# Changing an antibody Fv against a histidine kinase, step by step

The target was a histidine kinase from Alphaproteobacteria, possibly a single domain of it.

Target sequence: MKLLTVKELQARIAEVEGAKASAALKAQHAEDEEKRALLERLTKPSGLSDDEVMEKASIIINRAVENGQMSVQVFRFPHSLCSDNGRAINQAEAGWEATLTGIPREIYDFWKRQLQPRGYHIRYETINYPGGMPGDVGIILSWG

Starting Fv, numbered sequentially along each chain: VH: EVQLVESGGGLVQPGGSLRLSCAASGFIFFLSETHWVRQAPGKGLEWVASIWHLQDAKYYADSVKGRFTISADTSKNTAYLQMNSLRAEDTAVYYCARLDLFTLIMYWGQGTLVTVSS VL: DIQMTQSPSSLSASVGDRVTITCRASQSIGNNVAWYQQKPGKAPKLLIYSASRLQSGVPSRFSGSRSGTDFTLTISSLQPEDFATYYCQQYGSSPLTFGQGTKVEIK

Structure prediction before any mutation:
């Protein structure tokens, strides 16, 4: 078995680093495509009736209640679906509701029609800070 | 296109361990949930474990509690089933199933065989 | 746990027959029922979800219905490729539970 020279070891290290860089680039491209697909799906109408949405909501709520919870996160979406990129939500400003678009807006409107009269509360809040900047928004439903 | 691919099955002695993987594509990770369902030879379908990805909520059948652990890696859109202290009655084809919470359609992988025998 | 009682456990039928399979849930689960077809050595294939909604790509001879806690899968005119085992499954409550299956065999 032959011991590699320093030059041969340096070449192998460069190959390893090149493979790592290539894998990181592929991961970034996959992440970008997932974000684009999510945005496309979330900007379009869901096509669901109130009964269909109630069926989904009931499953989530009942599971949380079975675990003794008084609230549950029911949705997560990118801040770009807000007309102000999530600023009002992140700063807890009055009027944040008017900034909602797409599916996040449909969820709010459904809550107002069907869940608010039944005593459920809803909040929208920033749930992560990638790179120190406000990221995704979570939708939390509560009954406690 | 939606795809689910299970891997990690094989032959193992009683008391051994295996880790199953379920790689997914065509799903938005936290708008879905993952279920492991098994089928012993010649038998019906039996639910094993579930993870609701948004809440990171995990549930197990009584027959596997304390022995199996479900988990997920969001960066890889992959769910896992760590199976410890395996018994002969755990012998089955293990299916990964992913529920899309947007459509309520459940998609299934092709399954991976786990055989527990001496 | 919600028990799904599926019947019959097996049946024999000819091509062109109308086939009906039923499931009864032990508790109210709304429309949270799916129907699957499974052939030997294959994964279950979704046919019907939300009790009556036909999955994309599934032939229109398959249909589902609900009456209270009773759920029905119907094949209006059985085809050679429909000889398989069928399962109902509820997802309205944890844990997920399945009927025991119905094997549809050629007469």
């Amino acid at each position: 078995m032959k011991l590699l020279t320093v030059k041969e070891l340096q070449a192998r290290i460069a190959e390893v680093e090149g493979a790592k860089a290539s894998a990181a680039l592929k991961a970034q491209h996959a992440e970008d495509e997932e974000k684009r697909a999510l945005l496309e799906r979330l900007t379009k109408p869901s096509g669901l009736s109130d009964d269909e949405v109630m069926e989904k909501a009931s499953i989530i709520i009942n599971r949380a209640v079975e675990n003794g919870q008084m609230s549950v996160q029911v949705f997560r979406f990118p801040h770009s679906l807000c007309s102000d990129n999530g600023r009002a939500i992140n700063q807890a400003e009055a009027g944040w509701e008017a900034t909602l678009t797409g599916i996040p807006r449909e969820i709010y409107d459904f809550w107002k029609r069907q869940l608010q009269p039944r005593g459920y509360h809803i909040r929208y809040e920033t749930i992560n800070y990638p790179g120190g900047m406000p990221g995704d928004v979570g939708i939390i439903l509560s009954w406690g | 296109e939606v795809q689910l691919v299970e891997s990690g099955g094989g032959l193992v002695q009683p008391g051994g361990s295996l880790r199953l993987s379920c790689a997914a594509s065509g799903f938005i990770f936290f708008l879905s949930e993952t279920h492991w369902v098994r089928q012993a030879p010649g038998k019906g379908l039996e639910w094993v474990a579930s993870i609701w990805h948004l809440q990171d909520a995990k549930y197990y059948a009584d027959s596997v509690k304390g022995r199996f652990t479900i988990s997920a890696d969001t960066s890889k859109n992959t769910a896992y089933l760590q199976m410890n202290s395996l018994r002969a009655e755990d012998t089955a084809v293990y299916y990964c199933a992913r529920l899309d919470l947007f459509t309520l359609i459940m998609y299934w992988g092709q399954g991976t065989l786990v055989t527990v025998s001496s | 746990d919600i028990q799904m009682t599926q019947s019959p456990s097996s049946l024999s039928a000819s091509v062109g027959d109308r086939v009906t399979i039923t499931c009864r849930a032990s508790q109210s689960i709304g429309n949270n029922v799916a129907w699957y077809q499974q052939k030997p050595g294959k994964a279950p294939k979704l046919l019907i979800y939300s009790a009556s909604r036909l999955q994309s790509g599934v032939p229109s001879r398959f249909s589902g219905s609900r009456s209270g806690t009773d759920f029905t899968l119907t094949i209006s005119s059985l085809q050679p490729e429909d000889f398989a085992t069928y399962y109902c499954q509820q997802y309205g409550s944890s844990p997920l539970t399945f009927g025991q299956g119905t094997k549809v065999e050629i007469k």

All structures and binding changes here are computational predictions, not experimental observations.

## Step 1: heavy-chain A57L + L101F

Under heavy-chain A57L + L101F, predicted affinity for the target went up. In CDR-H3, L101 had offered only a backbone hydrogen bond to the target's K56. F101 kept that bond and laid its ring against the target's K56 and F75, plausibly burying more nonpolar surface. In CDR-H2, L57 just reached the target's N67 and Q69, where alanine had made no lasting contact.

Heavy-chain Y59 and F102 lost hydrogen bonds, but the pair of changes was carried forward.

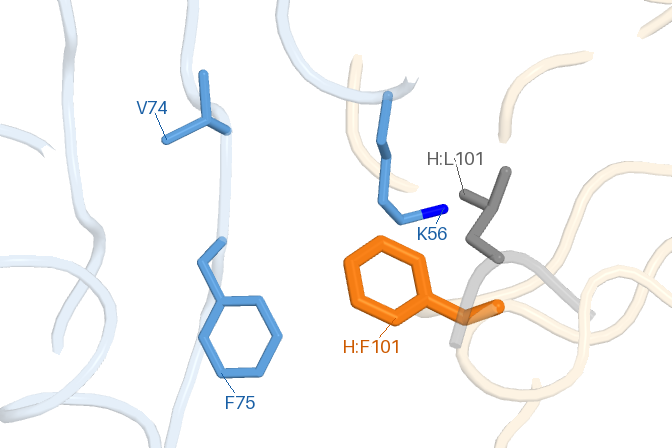
Heavy-chain L101F near target K56, V74 and F75, with the old side chain gray, the new one orange and target residues blue. Dashes in these pictures mark polar contacts in a single prediction; the description keeps to bonds found in a majority of the models.

## Step 2: heavy-chain W52Y + Y59A

Next came heavy-chain W52Y + Y59A, and the result was a tighter predicted binder than the best design so far. Y52 rested against the target's helical R63, as tryptophan had, while A59 gave up a hydrogen bond to that residue's backbone.

The smaller side chains may have let CDR-H2 settle closer: heavy-chain Q55 and L57 now met the target's I60 and R63, respectively, and L54 traded some packing for a backbone hydrogen bond to the target's Q73. Both changes stayed.

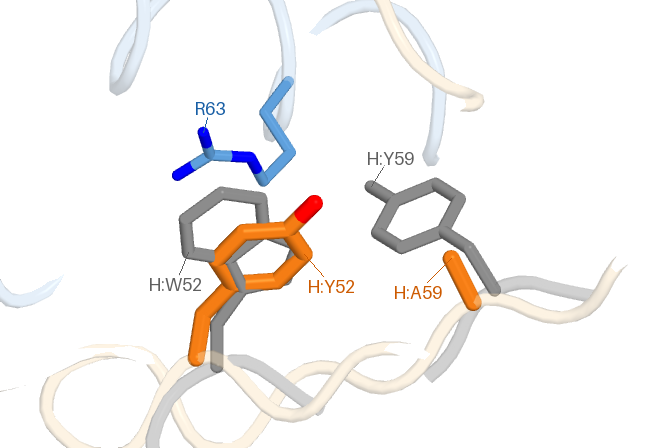
Heavy-chain W52Y + Y59A beside target R63.

## Step 3: heavy-chain L57Y + F101L

In the heavy-chain L57Y + F101L mutant, modeled binding was diminished. Y57 kept leucine's contact with the target's R63 and added packing and a hydrogen bond with N67. L101, however, no longer leaned on the target's K56 and F75, retaining only its backbone bond. Losing the ring may have cost more than the new hydrogen bond returned. The pair was dropped.

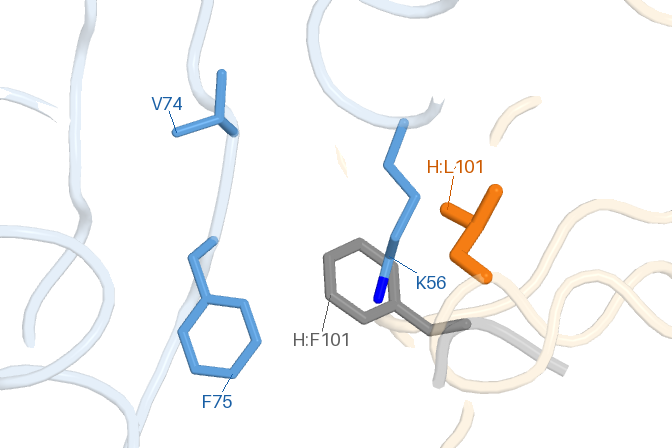
Heavy-chain F101L with target K56, V74 and F75.

## Step 4: heavy-chain F29Y + light-chain P95R

The heavy-chain F29Y + light-chain P95R variant was predicted to bind better. In CDR-H1, F29 had made no consistent contact, whereas Y29 lay against the target's helical L38. Heavy-chain F30 also took over from L31 in touching the target's F75.

Neither proline nor arginine at light-chain 95 engaged the target, but neighboring S94 now reached the target's R63, perhaps because removing proline relaxed CDR-L3. Either change could have helped, and both were kept.

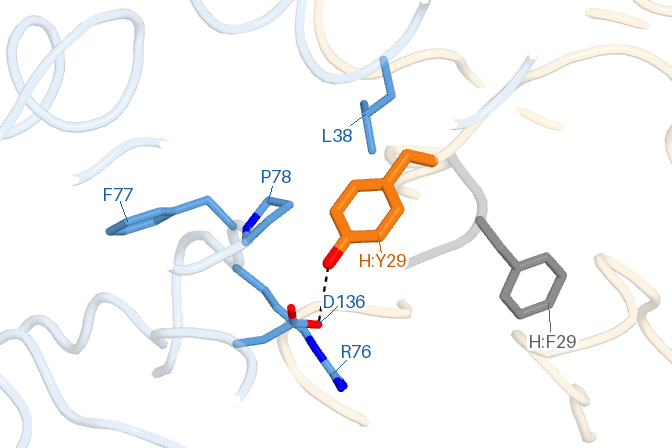
Heavy-chain F29Y near target L38, R76 and F77, with the old binder overlaid on the new pose.

## Step 5: heavy-chain Y29F + L57D

When heavy-chain Y29F + L57D was modeled, the complex was destabilized. F29 let go of the target's L38 and only grazed E34, while heavy-chain F30 lost the target's L38 and F75. D57 replaced leucine's packing against the target's R63 and N67 with a salt bridge to R63. Charged groups pay a price for shedding water, so a salt bridge need not beat a nonpolar contact. Neither change was adopted.

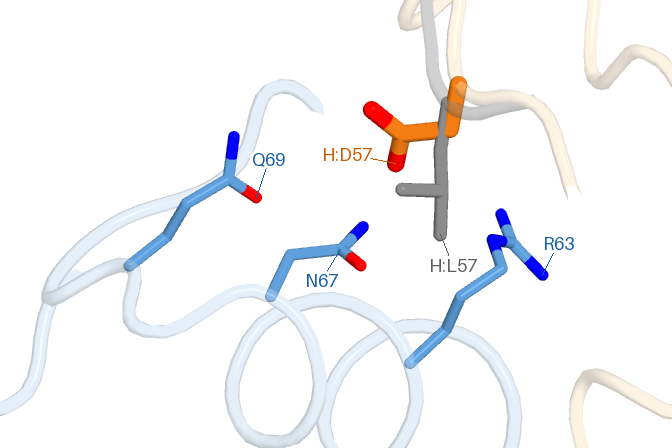
Heavy-chain L57D among target R63, N67 and Q69.

## Step 6: heavy-chain D100S + F102N

With heavy-chain D100S + F102N, computed affinity fell sharply. Position 100 had no stable contact before or after. F102, though, had spread across the target's R41, L42, S46, F75 and I103, while N102 touched only L38, and the Fv changed position. A small polar amide probably could not fill that largely hydrophobic patch, although the serine may also have disturbed CDR-H3. Both were discarded.

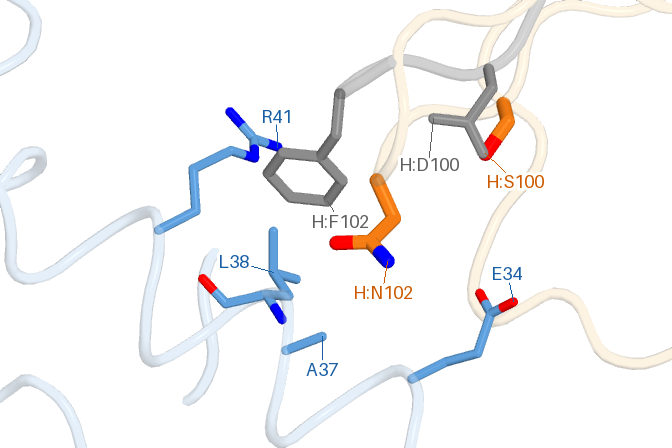
Heavy-chain F102N + D100S near target E34, L38 and R41, with the old binder overlaid on the new pose.

## Step 7: heavy-chain Y29F + L31N + L57E

Heavy-chain Y29F + L31N + L57E gave a looser predicted binder than the best design so far. N31 touched the target's F75 and hydrogen-bonded to the backbone of R76, where leucine had been idle. E57 formed a salt bridge with the target's R63 and hydrogen bonds with N67 and Q69.

But leucine's packing at 57 was gone, heavy-chain positions 29 and 30 both lost the target's L38, and the binder moved. As in step 5, the acid at 57 came with Y29F, so their effects could not be separated. The set was rejected.

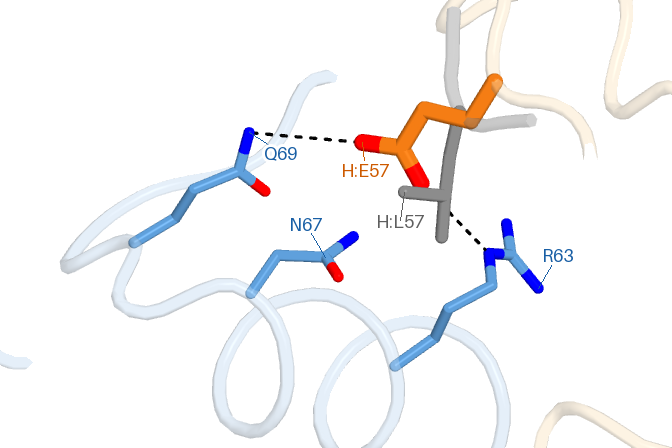
Heavy-chain L57E facing target R63, N67 and Q69.

## Step 8: heavy-chain F30Y + light-chain N32D

In the heavy-chain F30Y + light-chain N32D mutant, predicted binding was preserved. Y30 still lay against the target's L38 and F75, but exchanged packing with L42 and R76 for a hydrogen bond to the R76 backbone. In CDR-L1, D32 sat against the target's I59 just as the similarly shaped asparagine had. With no clear gain, neither was kept.

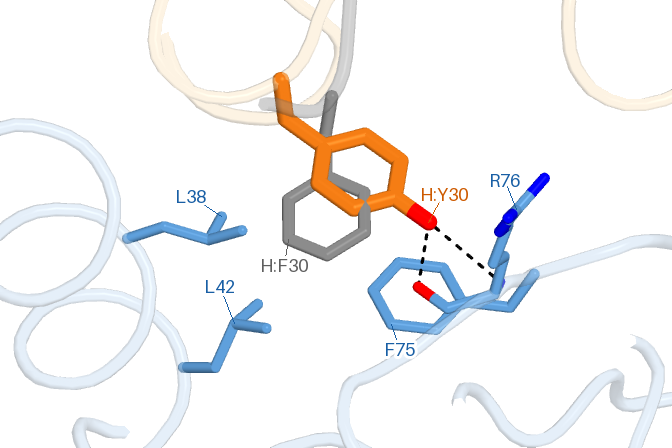
Heavy-chain F30Y with target L38, L42, F75 and R76.

## Step 9: heavy-chain L57S + F101L

The heavy-chain L57S + F101L variant bound far worse in the model. S57 lost the target's R63 and only brushed N67, while L101 made glancing contacts in place of the ring's packing against the target's K56 and F75. The Fv repositioned, and heavy-chain Y52 came away from the target's R63.

Step 3 had also included F101L, with a milder loss, suggesting that a small serine suited position 57 less than tyrosine did. The earlier residues stayed.

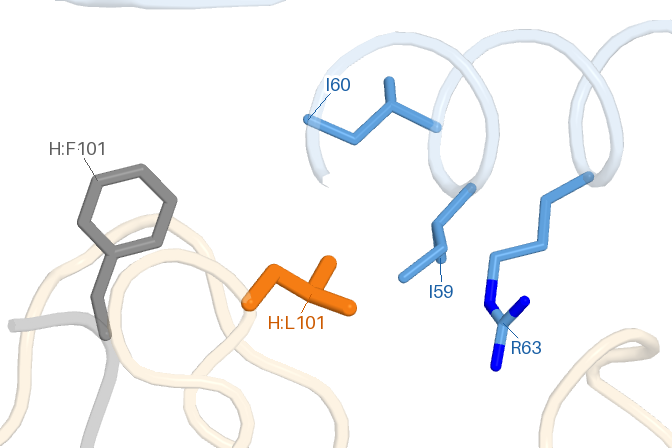
Heavy-chain F101L near target I59, I60 and R63, with the old binder overlaid on the new pose.

## Step 10: heavy-chain L31N + light-chain G92L + S94A

When heavy-chain L31N + light-chain G92L + S94A was modeled, the complex was stabilized. G92 had merely skimmed the target's E66, but L92 made backbone hydrogen bonds to the target's N62 and R63. A94 stayed against R63 and bonded to E66 through its backbone. Leucine is less flexible than glycine and may have held CDR-L3 in a shape that suited this helix.

N31 met the target's F75, as in step 7, so that contact alone did not guarantee a gain. The binder also reseated, with heavy-chain Y52 leaving the target's R63 for I60 and the backbone of Q73. All three changes were carried forward.

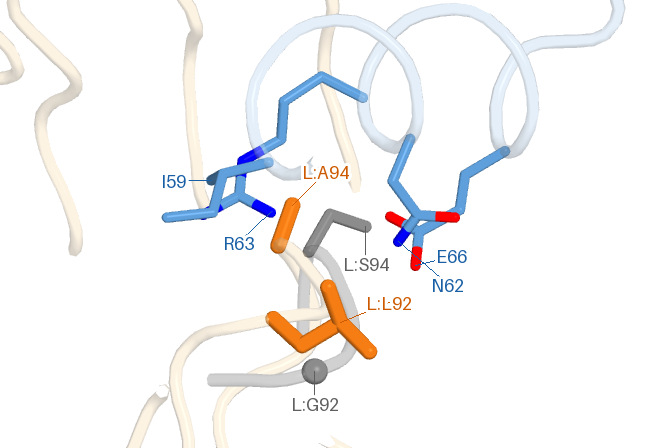
Light-chain S94A + G92L alongside target I59, N62, R63 and E66.

## Step 11: light-chain N32R + S93R

Under light-chain N32R + S93R, predicted affinity dropped steeply. R32 lost asparagine's snug contact with the target's I59 and made no salt bridge to nearby E55. R93 gave up serine's hydrogen bond to the target's E66 for a backbone bond to R63. Heavy-chain Y52 and Q55 also lost bonds to the target's strand.

The long, positive side chains may have fitted poorly so close to the target's R63. Neither was retained.

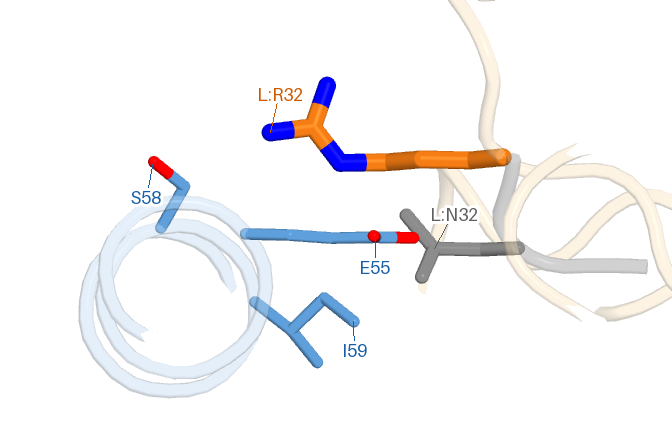
Light-chain N32R next to target E55, S58 and I59.

## Step 12: heavy-chain E33D + L54M

Heavy-chain E33D + L54M produced a weaker predicted binder than the best design so far. E33 had both pressed against the target's R63 and formed a salt bridge with it. D33, one carbon shorter, hardly reached it, suggesting that length mattered as well as charge. M54 gained a backbone bond to the target's Q73 but covered only F75 and R76, whereas leucine had spanned the strand from Q73 to R76. Both were set aside.

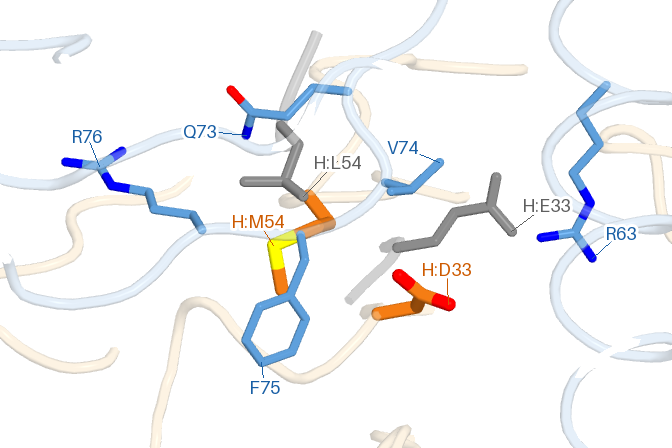
Heavy-chain L54M + E33D with target R63 and Q73 through R76.

## Step 13: heavy-chain F30N + L57I

For the heavy-chain F30N + L57I mutant, computed binding was reduced. N30 lost the ring's contact with the target's R76. Leucine at 57 had nestled against the target's R63, A64 and N67, while isoleucine touched N67 and the loop residue Q69. Branching closer to the backbone may have steered it off the helix despite its equal size. The pair went no further.

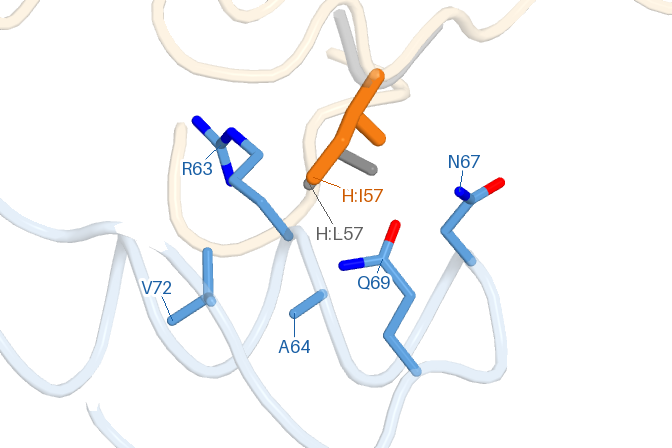
Heavy-chain L57I near target R63, A64, N67 and Q69.

## Step 14: heavy-chain F101Y + L104S + light-chain Y91F

The heavy-chain F101Y + L104S + light-chain Y91F variant was predicted to bind much worse. F101, by now resting on the target's I59 and I60, lost both as tyrosine. S104 hydrogen-bonded to the target's K56 but surrendered leucine's packing against K56 and I59. Light-chain F91 kept tyrosine's contacts with the target's I59 and R63.

The Fv shifted, and the likeliest explanation was the arrival of hydroxyl groups at a hydrophobic stretch of the helix. None of the changes was kept.

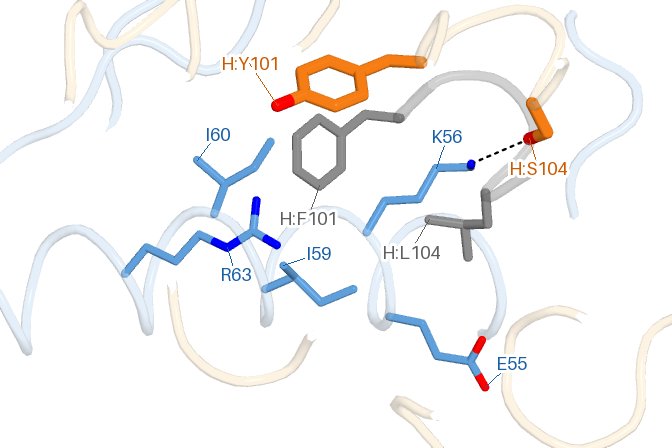
Heavy-chain F101Y + L104S around target K56, I59, I60 and R63.

## Step 15: heavy-chain L54Y + Q55H + light-chain L92M

Modeling heavy-chain L54Y + Q55H + light-chain L92M gave a less stable complex. Y54 touched the target's Q73 and R76 but missed V74 and F75 between them. H55 kept glutamine's hydrogen bond to the target's Q73 backbone and lost the one to S71. M92 preserved leucine's backbone bonds, so a poorer fit of the CDR-H2 rings along the strand seemed the more probable cause. The set was dropped.

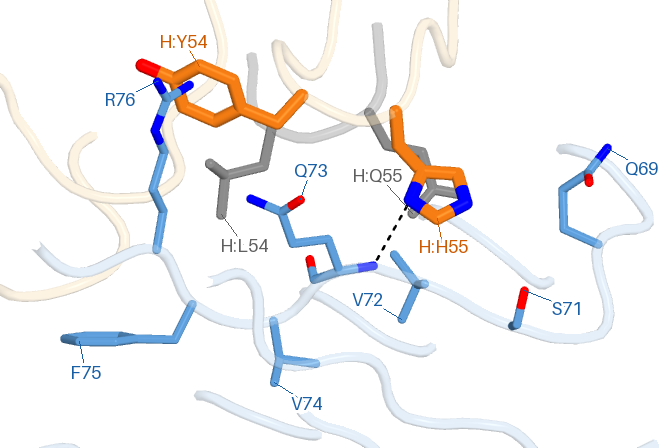
Heavy-chain L54Y + Q55H along target S71 through R76.

## Step 16: heavy-chain G26N + light-chain R53K

With heavy-chain G26N + light-chain R53K, predicted affinity held steady. N26, like glycine, only brushed the target's E34. In CDR-L2, K53 maintained arginine's salt bridge to the target's E52, so either positive side chain appeared to serve. The best design so far was left unchanged.

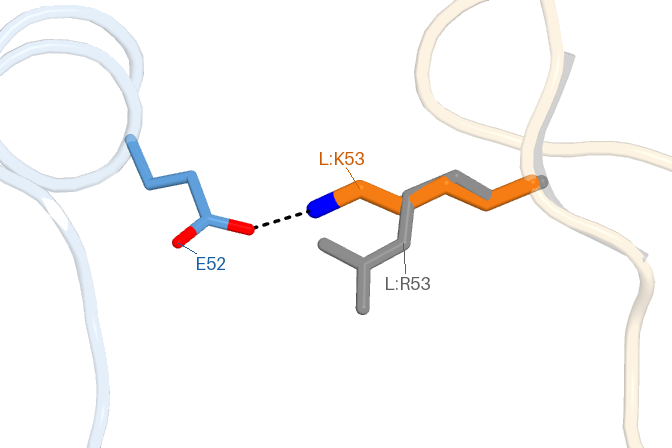
Light-chain R53K opposite target E52.

## The final design

The best design overall came from step 10. It carried heavy-chain F29Y + L31N + W52Y + A57L + Y59A + L101F and light-chain G92L + S94A + P95R. It was predicted to bind far better than the starting Fv, with a confidently modeled interface.

Final sequence: VH: EVQLVESGGGLVQPGGSLRLSCAASGFIYFNSETHWVRQAPGKGLEWVASIYHLQDLKAYADSVKGRFTISADTSKNTAYLQMNSLRAEDTAVYYCARLDFFTLIMYWGQGTLVTVSS VL: DIQMTQSPSSLSASVGDRVTITCRASQSIGNNVAWYQQKPGKAPKLLIYSASRLQSGVPSRFSGSRSGTDFTLTISSLQPEDFATYYCQQYLSARLTFGQGTKVEIK

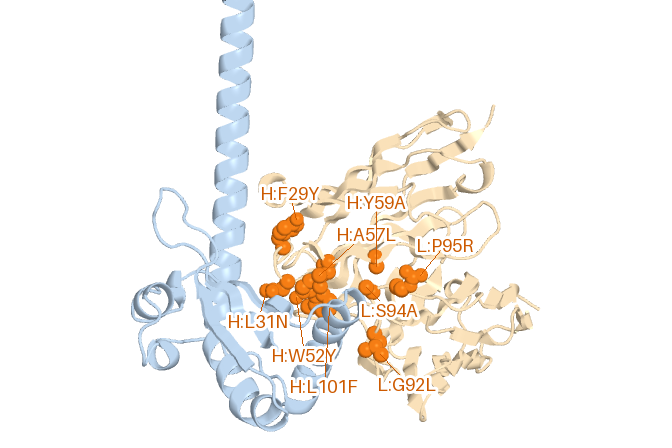
The final complex, with the target pale blue, the binder pale orange and side chains that differ from the start as orange spheres.

## What this target wants from a binder

Along the target's helix from K56 to N67, the predictions favored nonpolar cover: heavy-chain F101 and L104 over K56, I59 and I60, and heavy-chain L57 against R63, A64 and N67. They also favored a glutamate at heavy-chain 33, long enough to pair with the target's R63. On the light chain, they favored a compact residue at 32, a positive one at 53, and a CDR-L3 that hydrogen-bonds to the target's N62, R63 and E66, largely through its backbone.

At the target's strand from S71 to R76, the preferred arrangement was heavy-chain L54 lying along it, with Y52 and Q55 bonding to its backbone. Aromatic rings at heavy-chain 30 and 102, near the target's R76 and R41 respectively, completed the interface.

Because the changes came in groups, the cautions are inferences. The predictions argued against replacing heavy-chain L57 or F101, putting small polar residues at heavy-chain 30, 102 or 104, and adding arginines at light-chain 32 and 93. New hydrogen bonds and salt bridges often failed to improve modeled binding when nonpolar packing was lost along with them.